# Antibody variants against a Pseudomonas DUF1652 domain-containing protein

The starting design was an antibody Fv that lay across a helix and the neighbouring strands of its target, a DUF1652 domain-containing protein from Pseudomonas. Every structure and outcome here was computed, and none was measured in a laboratory.

Target sequence: MISLLELRHIIETAFLPTQCVCTIDADNRLMVQLINPVTQVEELTVAGIDPVDLSSSRAIAKFVVEIKEEARLRRDASVRSYRRG

Starting design: VH: QVQLVQSGAEVKKPGASVKVSCKASGYTFSNSDVNWMRQAPGQGLEWMGWIKEDNGETTYADKFQGRVTFTLDTSISTAYMELSRLRSDDTAVYYCARQSRIQSDLAYWGQGTLVTVSS VL: DVVMTQSPLSLPVTLGQPASISCRSSQSLVDSQGVSLLHWYLQKPGQSPQLLIYLASYRQSGVPDRFSGSGSGTDFTLKISRVEAEDVGVYYCMQSDQYPLTFGQGTKLEIK

Modelled complex:
Amino acid sequence: MISLLELRHIIETAFLPTQCVCTIDADNRLMVQLINPVTQVEELTVAGIDPVDLSSSRAIAKFVVEIKEEARLRRDASVRSYRRG
Amino acid sequence: QVQLVQSGAEVKKPGASVKVSCKASGYTFSNSDVNWMRQAPGQGLEWMGWIKEDNGETTYADKFQGRVTFTLDTSISTAYMELSRLRSDDTAVYYCARQSRIQSDLAYWGQGTLVTVSS
Amino acid sequence: DVVMTQSPLSLPVTLGQPASISCRSSQSLVDSQGVSLLHWYLQKPGQSPQLLIYLASYRQSGVPDRFSGSGSGTDFTLKISRVEAEDVGVYYCMQSDQYPLTFGQGTKLEIK
């Protein structure tokens, strides 16, 4: 069995070189925050993650891939910016 | 670069059908859901339903059940909305939008398709 | 259906002044993981809606930091610290806790 601390470490490591802050709340739910390493601006926050859903290496890998793709898409939205019309 | 590009404006008579396309580019067309909304002139946004990009499963808002059909052509990353038995109060701008399964928000919208229903 | 109620529906603001928009839902938008499934959009004149704030309080990439969202459960607020000309348009809240997805009526922000 993998501990919550081990899970947190795996998740934070899986996003390198992108800085990932993974926190665990009092109800043992995870929050993942990706931070742009150059600008230090938050790129994406994923909240309310149930660790039960991350009980296998395959589930963790799928989760990381999905978040990486969403972060990539959101960076592309930033390039199109609020000011472009 | 993520884009949703919709088909052009349509003018239809009452009783006809319209089919609006929504072509996606810049992302994997299996990791999210396409939602359809409409906006009548000078009014707010109304959700019509969604289709899952990976398996084609649909949910329709009750108001449109029996008149609307959502389909996909995954080979060209395109979603379709067909609305039948058109009425004058179906005149609206129709939008597709990508729904994130992680965030459940609608971060990417098509440019909109004006459908005008008049005799 | 979850009813989303915005106030005010019309919001005239002087350039450089703050603005605040309220959104209230007919039932809690907190999911089983404690997350408020509430999002804010701006529809600028002649444009599609664009996402400003997701999950009540997180700013979408590229959105200026003068925009902030707060609230949980049933009461939510969008704030603009200093209104600029490019902020003109109609603001919508949307809930994604339950289907059908439902939007507030919209708040039209305009410059005095």
């Amino acid at each position: 069995m993998i501990s919550l601390l081990e899970l947190r470490h795996i998740i934070e490591t899986a996003f390198l070189p992108t800085q990932c802050v993974c926190t665990i709340d009092a109800d043992n739910r995870l929050m993942v925050q990706l931070i742009n390493p150059v600008t230090q601006v938050e790129e994406l926050t994923v909240a309310g993650i149930d660790p039960v859903d991350l009980s296998s290496s395959r589930a963790i890998a799928k989760f990381v891939v999905e978040i990486k793709e969403e972060a990539r898409l959101r960076r592309d939205a930033s390039v199109r910016s609020y000011r472009r019309g | 670069q993520v884009q949703l590009v919709q088909s052009g404006a349509e003018v239809k008579k009452p009783g006809a059908s319209v089919k609006v396309s929504c072509k996606a580019s810049g992302y994997t067309f299996s990791n999210s859901d396409v939602n359809w909304m409409r906006q009548a002139p000078g009014q707010g946004l109304e959700w019509m339903g969604w289709i899952k990009e990976d398996n084609g499963e649909t949910t329709y808002a009750d108001k449109f059940q029996g008149r609307v059909t959502f389909t996909l052509d995954t080979s060209i990353s395109t979603a379709y909305m067909e609305l039948s038995r058109l009425r004058s109060d179906d005149t609206a701008v129709y939008y597709c939008a990508r729904q994130s399964r992680i965030q459940s928000d609608l971060a990417y919208w098509g440019q909109g398709t004006l459908v005008t229903v008049s005799s | 259906d979850v009813v989303m109620t915005q106030s005010p529906l019309s919001l005239p603001v002087t350039l450089g002044q703050p603005a605040s928009i309220s959104c209230r839902s007919s039932q809690s938008l907190v999911d089983s993981q404690g997350v408020s499934l509430l999002h804010w959009y701006l529809q600028k004149p002649g444009q599609s809606p664009q996402l400003l704030i997701y999950l009540a309080s997180y700013r979408q990439s590229g959105v200026p930091d003068r925009f902030s969202g707060s609230g949980s459960g049933t009461d939510f607020t969008l704030k603009i610290s200093r209104v600029e000309a490019e902020d003109v348009g109609v603001y919508y809240c949307m809930q994604s806790d339950q289907y059908p997805l439902t939007f507030g009526q919209g708040t039209k922000l305009e410059i005095k």

Antibody residues carry H: for the heavy chain or L: for the light chain and are numbered sequentially along each. Target residues have no prefix.

CDR-H3 sat at the centre, where H:Ile102 rested on Val46, Glu66 and Ile67, H:Arg98 paired with Glu70, and H:Asp105 paired with Arg74. H:Gln103 and L:Tyr54 both hydrogen-bonded to the backbone of Thr45. CDR-L1 lay over the strands, while several light-chain framework residues surrounded Tyr82. This design was the first reference, meaning the best so far, on which each step was built and against which it was judged.

Step 1. L:Tyr58Lys replaced a CDR-L2 ring that leaned on Thr45. The mutation was predicted to boost binding and became part of the reference. The lysine still touched Thr45 and formed a salt bridge with Glu42, while H:Ile102 gained contact with Phe63. A long, positive side chain probably suited this acidic edge of the site.

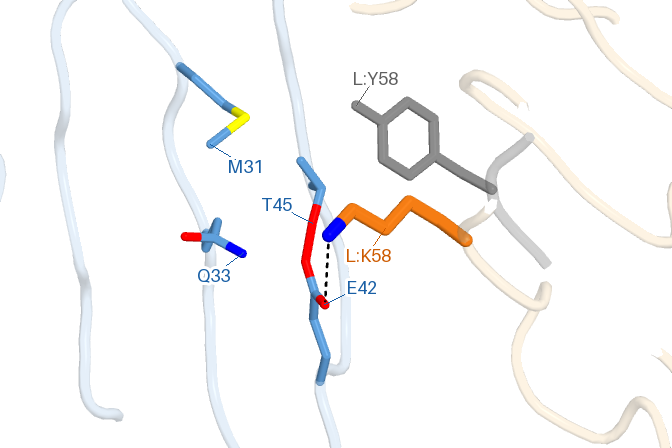
L:Tyr58Lys near Glu42 and Thr45, with the old side chain in gray, the new one in orange and target residues in blue. In every panel, a dashed line is a polar contact in that particular model; the text goes by what most predictions agree on, which may be fewer bonds.

Step 2. L:Gln33Tyr changed a CDR-L1 residue that only grazed Thr23, Ile24 and Asp25. Predicted binding stayed about level, so the reference stood. The tyrosine lay against all three and hydrogen-bonded to the Ile24 backbone, but contacts lost at Arg74 and Ser78 may have offset that gain.

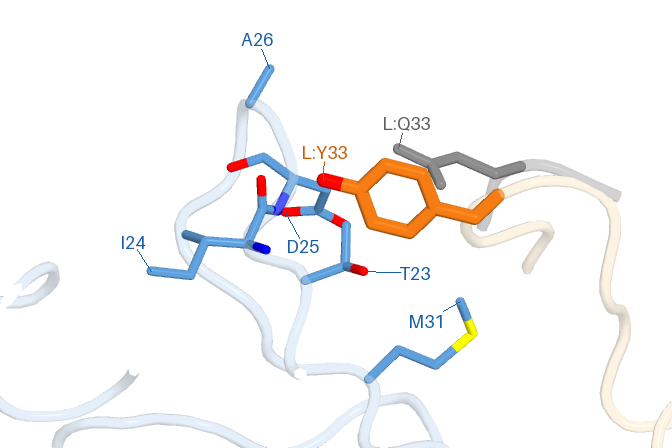
L:Gln33Tyr beside Thr23, Ile24 and Asp25.

Step 3. H:Ala107Asp and L:Gln60Ser altered two neighbours of Arg74, which the alanine brushed and the glutamine pressed against. Together they were predicted to diminish binding sharply and were dropped. No reliable pose emerged. An extra acid near Glu70 or the shortened light-chain side chain could have been responsible, but the effects could not be separated.

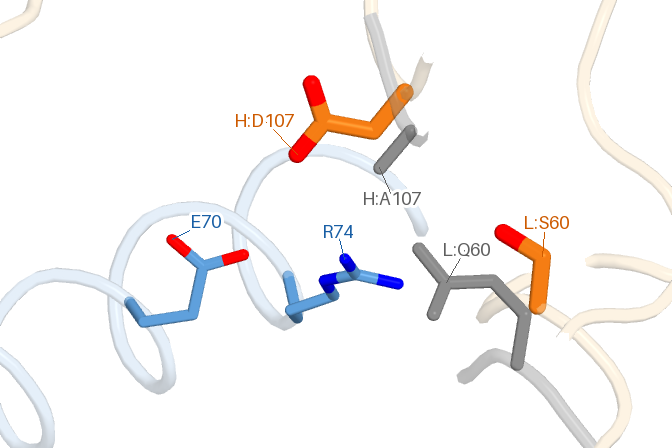
H:Ala107Asp and L:Gln60Ser with Glu70 and Arg74.

Step 4. L:Leu55Asp put an acid where a CDR-L2 leucine covered Thr45 and Ala47. Modelled binding diminished, and the leucine was retained. The aspartate made no lasting contact with the target, which suggested that this patch of strand preferred a nonpolar cover to a short, charged group that is costly to take out of water.

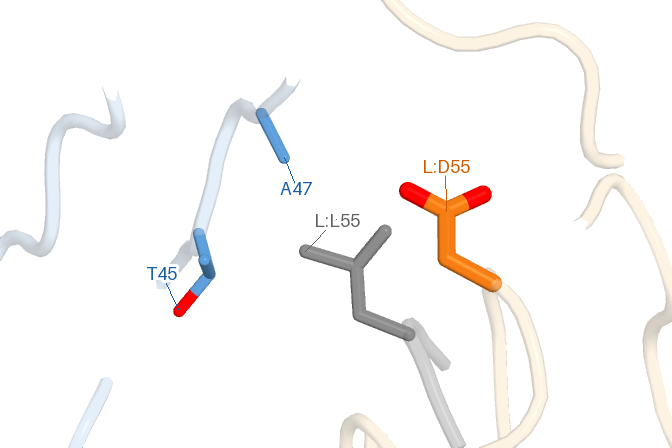
L:Leu55Asp opposite Thr45 and Ala47.

Step 5. L:Lys58Asn exchanged the lysine that touched Thr45 and paired with Glu42 for a short, neutral amide. The prediction was for greatly diminished binding, so the lysine stayed. The complex could not be modelled with confidence. Since the uncharged tyrosine had supported a pose, asparagine probably lacked reach as well as charge.

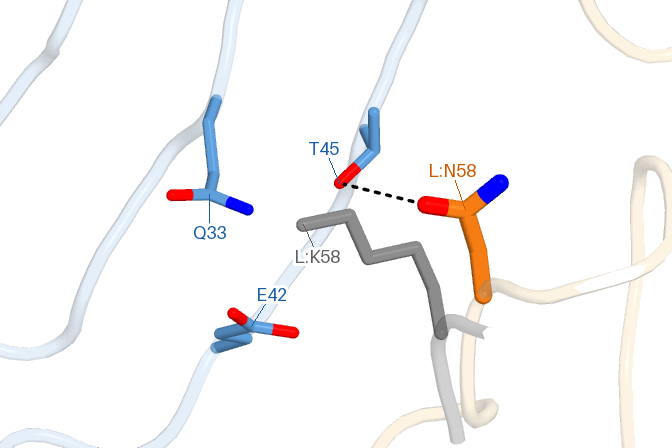
L:Lys58Asn with the target's Gln33, Glu42 and Thr45.

Step 6. H:Ala107His enlarged the alanine at the fringe of Arg74, and L:Leu55Met replaced the leucine over Thr45 and Ala47. The pair was predicted to diminish binding and was set aside. The histidine met Leu73 and Arg74, the methionine held only Thr45, and the antibody shifted, taking H:Val2 off Leu73. Bulk beside the helix may have caused the movement, though either mutation could have contributed.

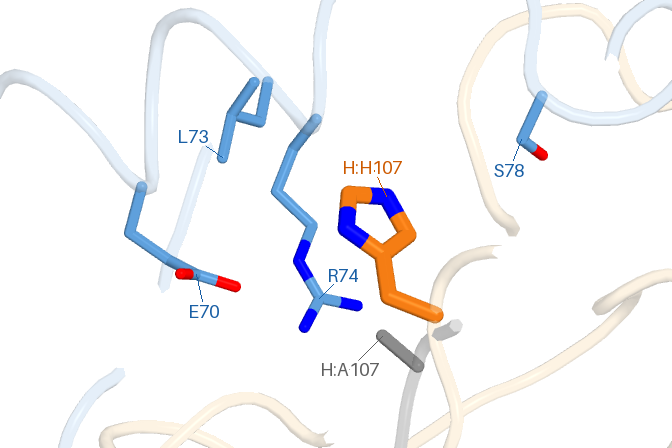
H:Ala107His among Glu70, Leu73, Arg74 and Ser78.

Step 7. H:Gln103Phe placed a ring where the CDR-H3 glutamine hydrogen-bonded to the Thr45 backbone. Binding was computed to diminish, leaving the reference unchanged. The phenylalanine reached Leu44, Glu70 and Arg74 but could not make that bond, and H:Ile102 came away from Phe63 and Glu66. The new packing apparently did not repay those losses.

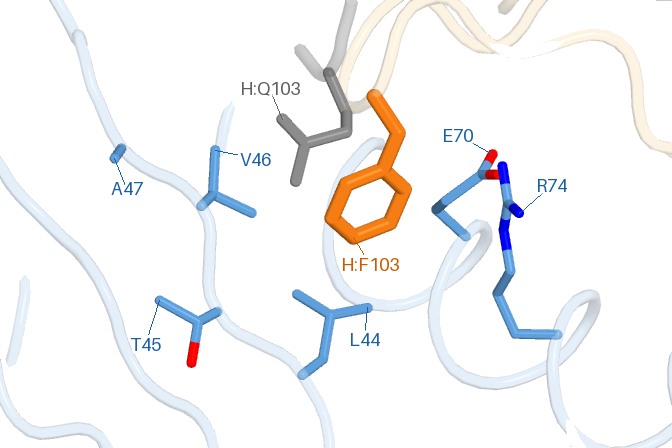
H:Gln103Phe with Leu44, Thr45, Glu70 and Arg74.

Step 8. H:Asp105Glu lengthened the acid paired with Arg74, while L:Val35Phe enlarged a residue in faint contact with Met31 and Ala47. This combination diminished predicted binding and was not kept. The salt bridge survived and the ring settled on Met31, but H:Ser100 lost its packing against Glu70, and L:Lys44 and L:Gln50 lost theirs against Tyr82. One or both larger side chains may have disturbed the wider fit.

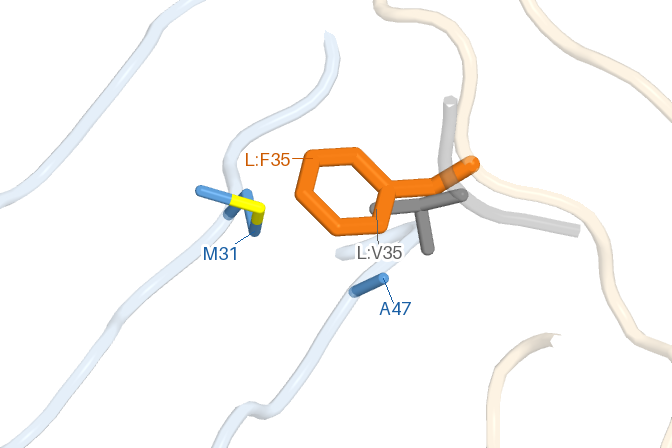
L:Val35Phe next to Met31 and Ala47.

Step 9. H:Tyr108Phe removed the hydroxyl from a tyrosine that lay on Leu73, Arg74 and Ala77 and hydrogen-bonded to the helix backbone. Alongside it, L:Leu37Tyr changed a CDR-L1 residue with no consistent target contact. A boost in binding was predicted, and both entered the reference. H:Phe108 stayed against Leu73 and Arg74, L:Tyr37 bonded to the Gly48 backbone, and L:Gln60 gained a hydrogen bond to Arg74. The added polar contacts may have helped, but neither mutation was tested alone.

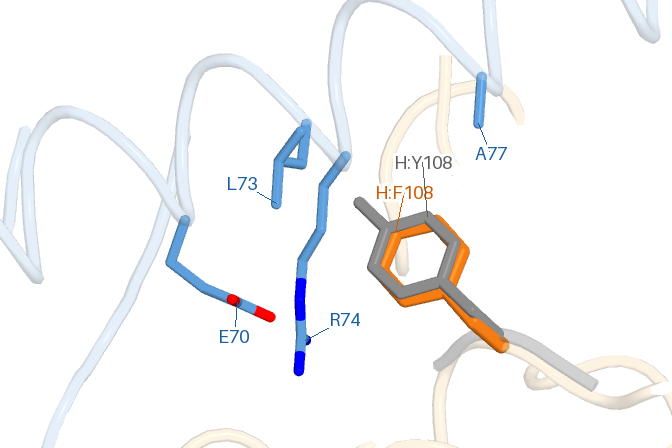
H:Tyr108Phe alongside Leu73, Arg74 and Ala77.

Step 10. H:Asp33Tyr replaced a CDR-H1 acid that had no regular partner on the target. It left predicted binding essentially unchanged and was not adopted. The tyrosine found no partner either, so the position probably lay outside the interface.

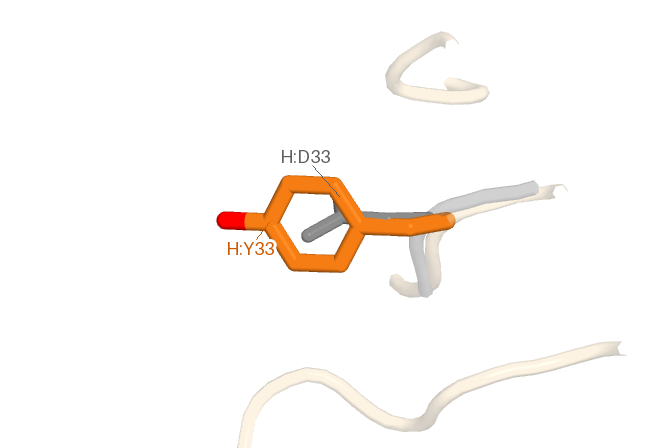
H:Asp33Tyr, with no target residue near enough to draw.

Step 11. H:Ala107Trp put a large aromatic group in place of the alanine that skimmed Arg74. It was predicted to diminish binding, and the alanine remained. The tryptophan touched Arg74, Ala77 and Ser78, and nothing was lost elsewhere, so the contacts did not explain the result. A preference for a small residue would also fit steps 3 and 6, although those included other mutations.

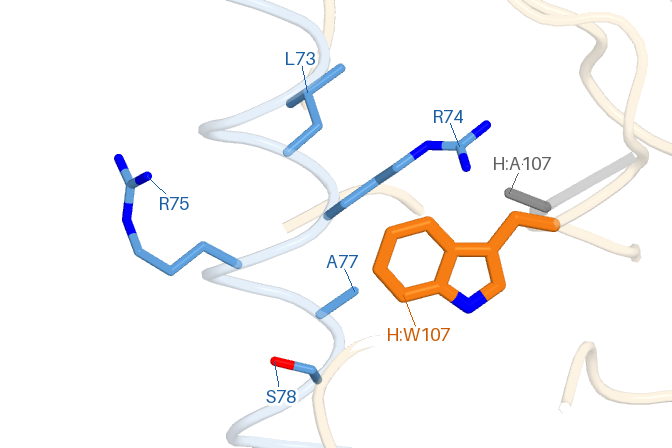
H:Ala107Trp facing Arg74, Ala77 and Ser78.

Step 12. H:Gly26Asn added a side chain at the margin of Arg72 and Leu73, and L:Ser32Leu replaced a serine hydrogen-bonded to Asp25 and Asp27. Computed binding diminished, so neither was carried forward. The asparagine did not engage the target, and the leucine merely rested on Asp27. Losing a hydroxyl between two acids was a plausible cause, as was losing glycine's backbone freedom.

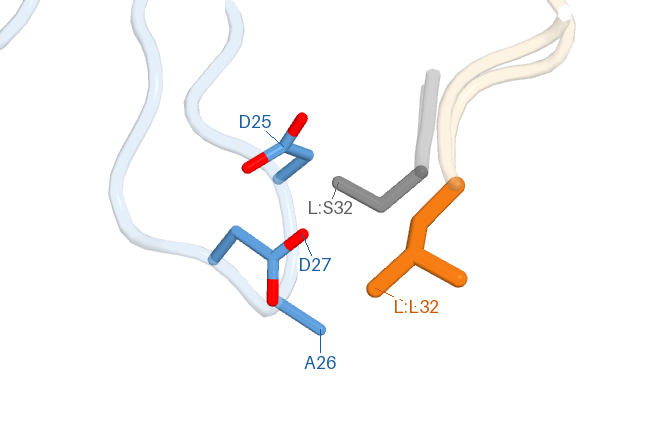
L:Ser32Leu by Asp25, Ala26 and Asp27.

Step 13. L:Asp97Lys reversed a charge in CDR-L3 at a position without stable target contact. The predicted effect on binding was neutral, and the reference held. The lysine also stayed clear of the target, presumably too far away for its charge to matter much.

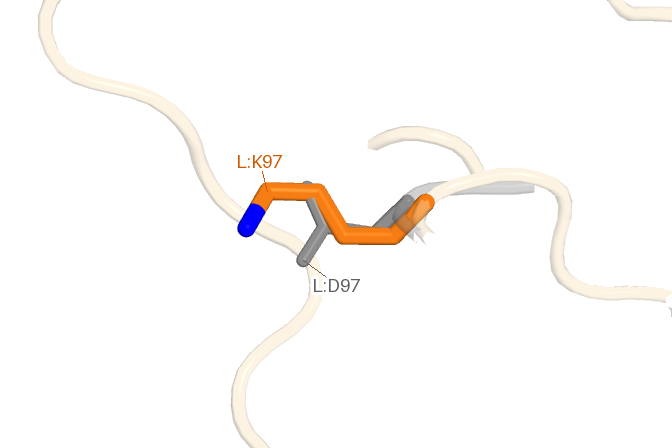
L:Asp97Lys, with no target residue within drawing range.

Step 14. L:Ser61Arg extended a CDR-L2 residue that sat against Arg74. This was predicted to boost binding, and the variant became the reference. The arginine lay along both Arg74 and Arg75. Its added packing seemingly outweighed the repulsion expected from the nearby positive charge of Arg75.

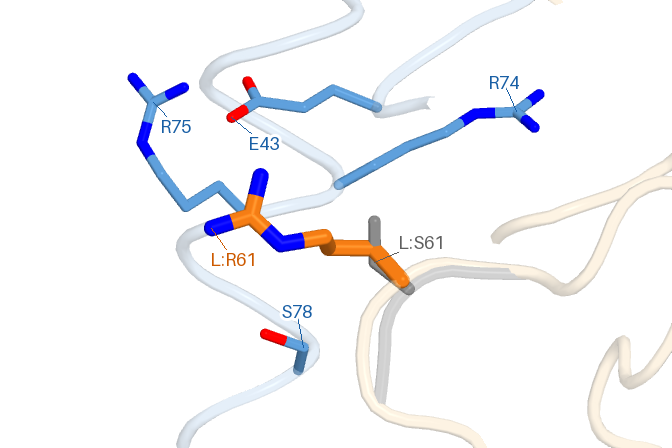
L:Ser61Arg with Glu43, Arg74, Arg75 and Ser78.

Step 15. H:Gln103Leu substituted a branched hydrocarbon for the amide that bonded to the Thr45 backbone and now also touched Arg74. Binding was predicted to diminish steeply, and the glutamine was kept. The leucine contacted Leu44 and Val46 instead, while H:Ile102 lost Phe63. As with phenylalanine, nonpolar packing appeared to be a poor trade for a hydrogen bond to the strand.

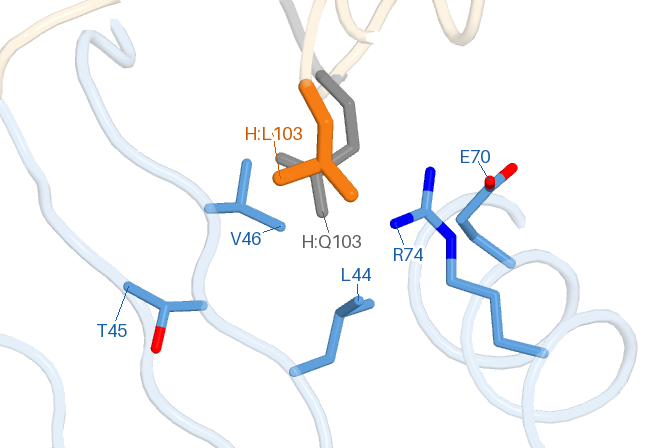
H:Gln103Leu near Leu44, Thr45, Val46 and Arg74.

Step 16. H:Ser100Thr added a methyl group to a serine hydrogen-bonded to Glu70, and L:Arg61Asn shortened the arginine lying on Arg74 and Arg75. With both in place, predicted binding diminished, and the reference was retained. The threonine scarcely reached Glu70, whereas the asparagine still touched both target arginines. The lost hydrogen bond may have mattered, but so may the removal of the arginine favored in step 14.

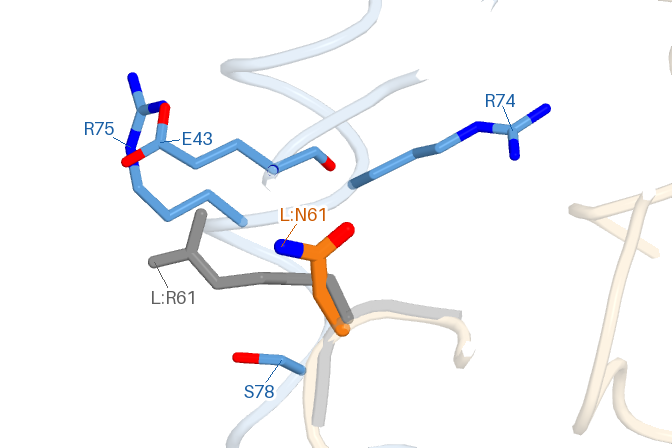
L:Arg61Asn beside Arg74 and Arg75.

The best design overall was the reference from step 14, which carried H:Tyr108Phe, L:Leu37Tyr, L:Tyr58Lys and L:Ser61Arg. Together these were predicted to boost binding greatly over the start, with a confidently modelled interface.

Final design: VH: QVQLVQSGAEVKKPGASVKVSCKASGYTFSNSDVNWMRQAPGQGLEWMGWIKEDNGETTYADKFQGRVTFTLDTSISTAYMELSRLRSDDTAVYYCARQSRIQSDLAFWGQGTLVTVSS VL: DVVMTQSPLSLPVTLGQPASISCRSSQSLVDSQGVSYLHWYLQKPGQSPQLLIYLASKRQRGVPDRFSGSGSGTDFTLKISRVEAEDVGVYYCMQSDQYPLTFGQGTKLEIK

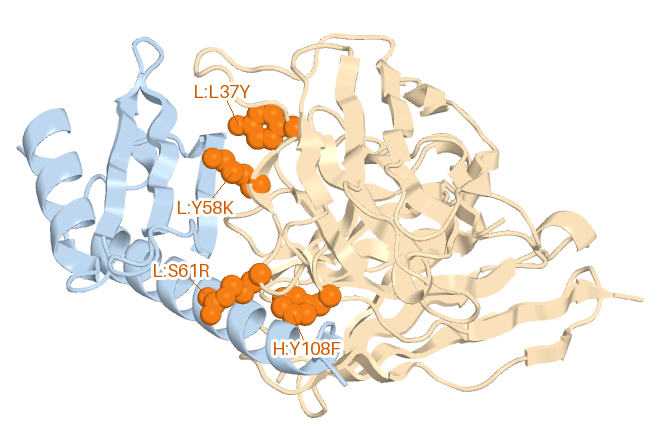
The final complex, with the target in pale blue, the antibody in pale orange and side chains that differ from the start as orange spheres.

Against this target, the predictions favored a CDR-H3 that joined helix and strand. It had a hydrophobic H:Ile102 among Val46, Phe63 and Ile67, and a polar H:Gln103 that shared the Thr45 backbone with L:Tyr54. The charged helix was best matched by H:Arg98 and H:Ser100 at Glu70, H:Asp105 and L:Gln60 at Arg74, and an aromatic ring at H:108 over Leu73, although no single mutation isolated those roles.

On the light chain, the clearest preferences were for long, basic side chains: L:Lys58 at Glu42 and L:Arg61 along Arg74 and Arg75. The predictions also favored a nonpolar L:Leu55 over Thr45 and, less certainly, a small hydrogen-bond donor at L:32 between Asp25 and Asp27. L:Tyr37 was supported only together with H:Phe108, and its bond to Gly48 was absent from the final model. The changes to avoid were hydrophobic replacements at H:103, bulk at H:107, an acid at L:55 and a short, neutral side chain at L:58.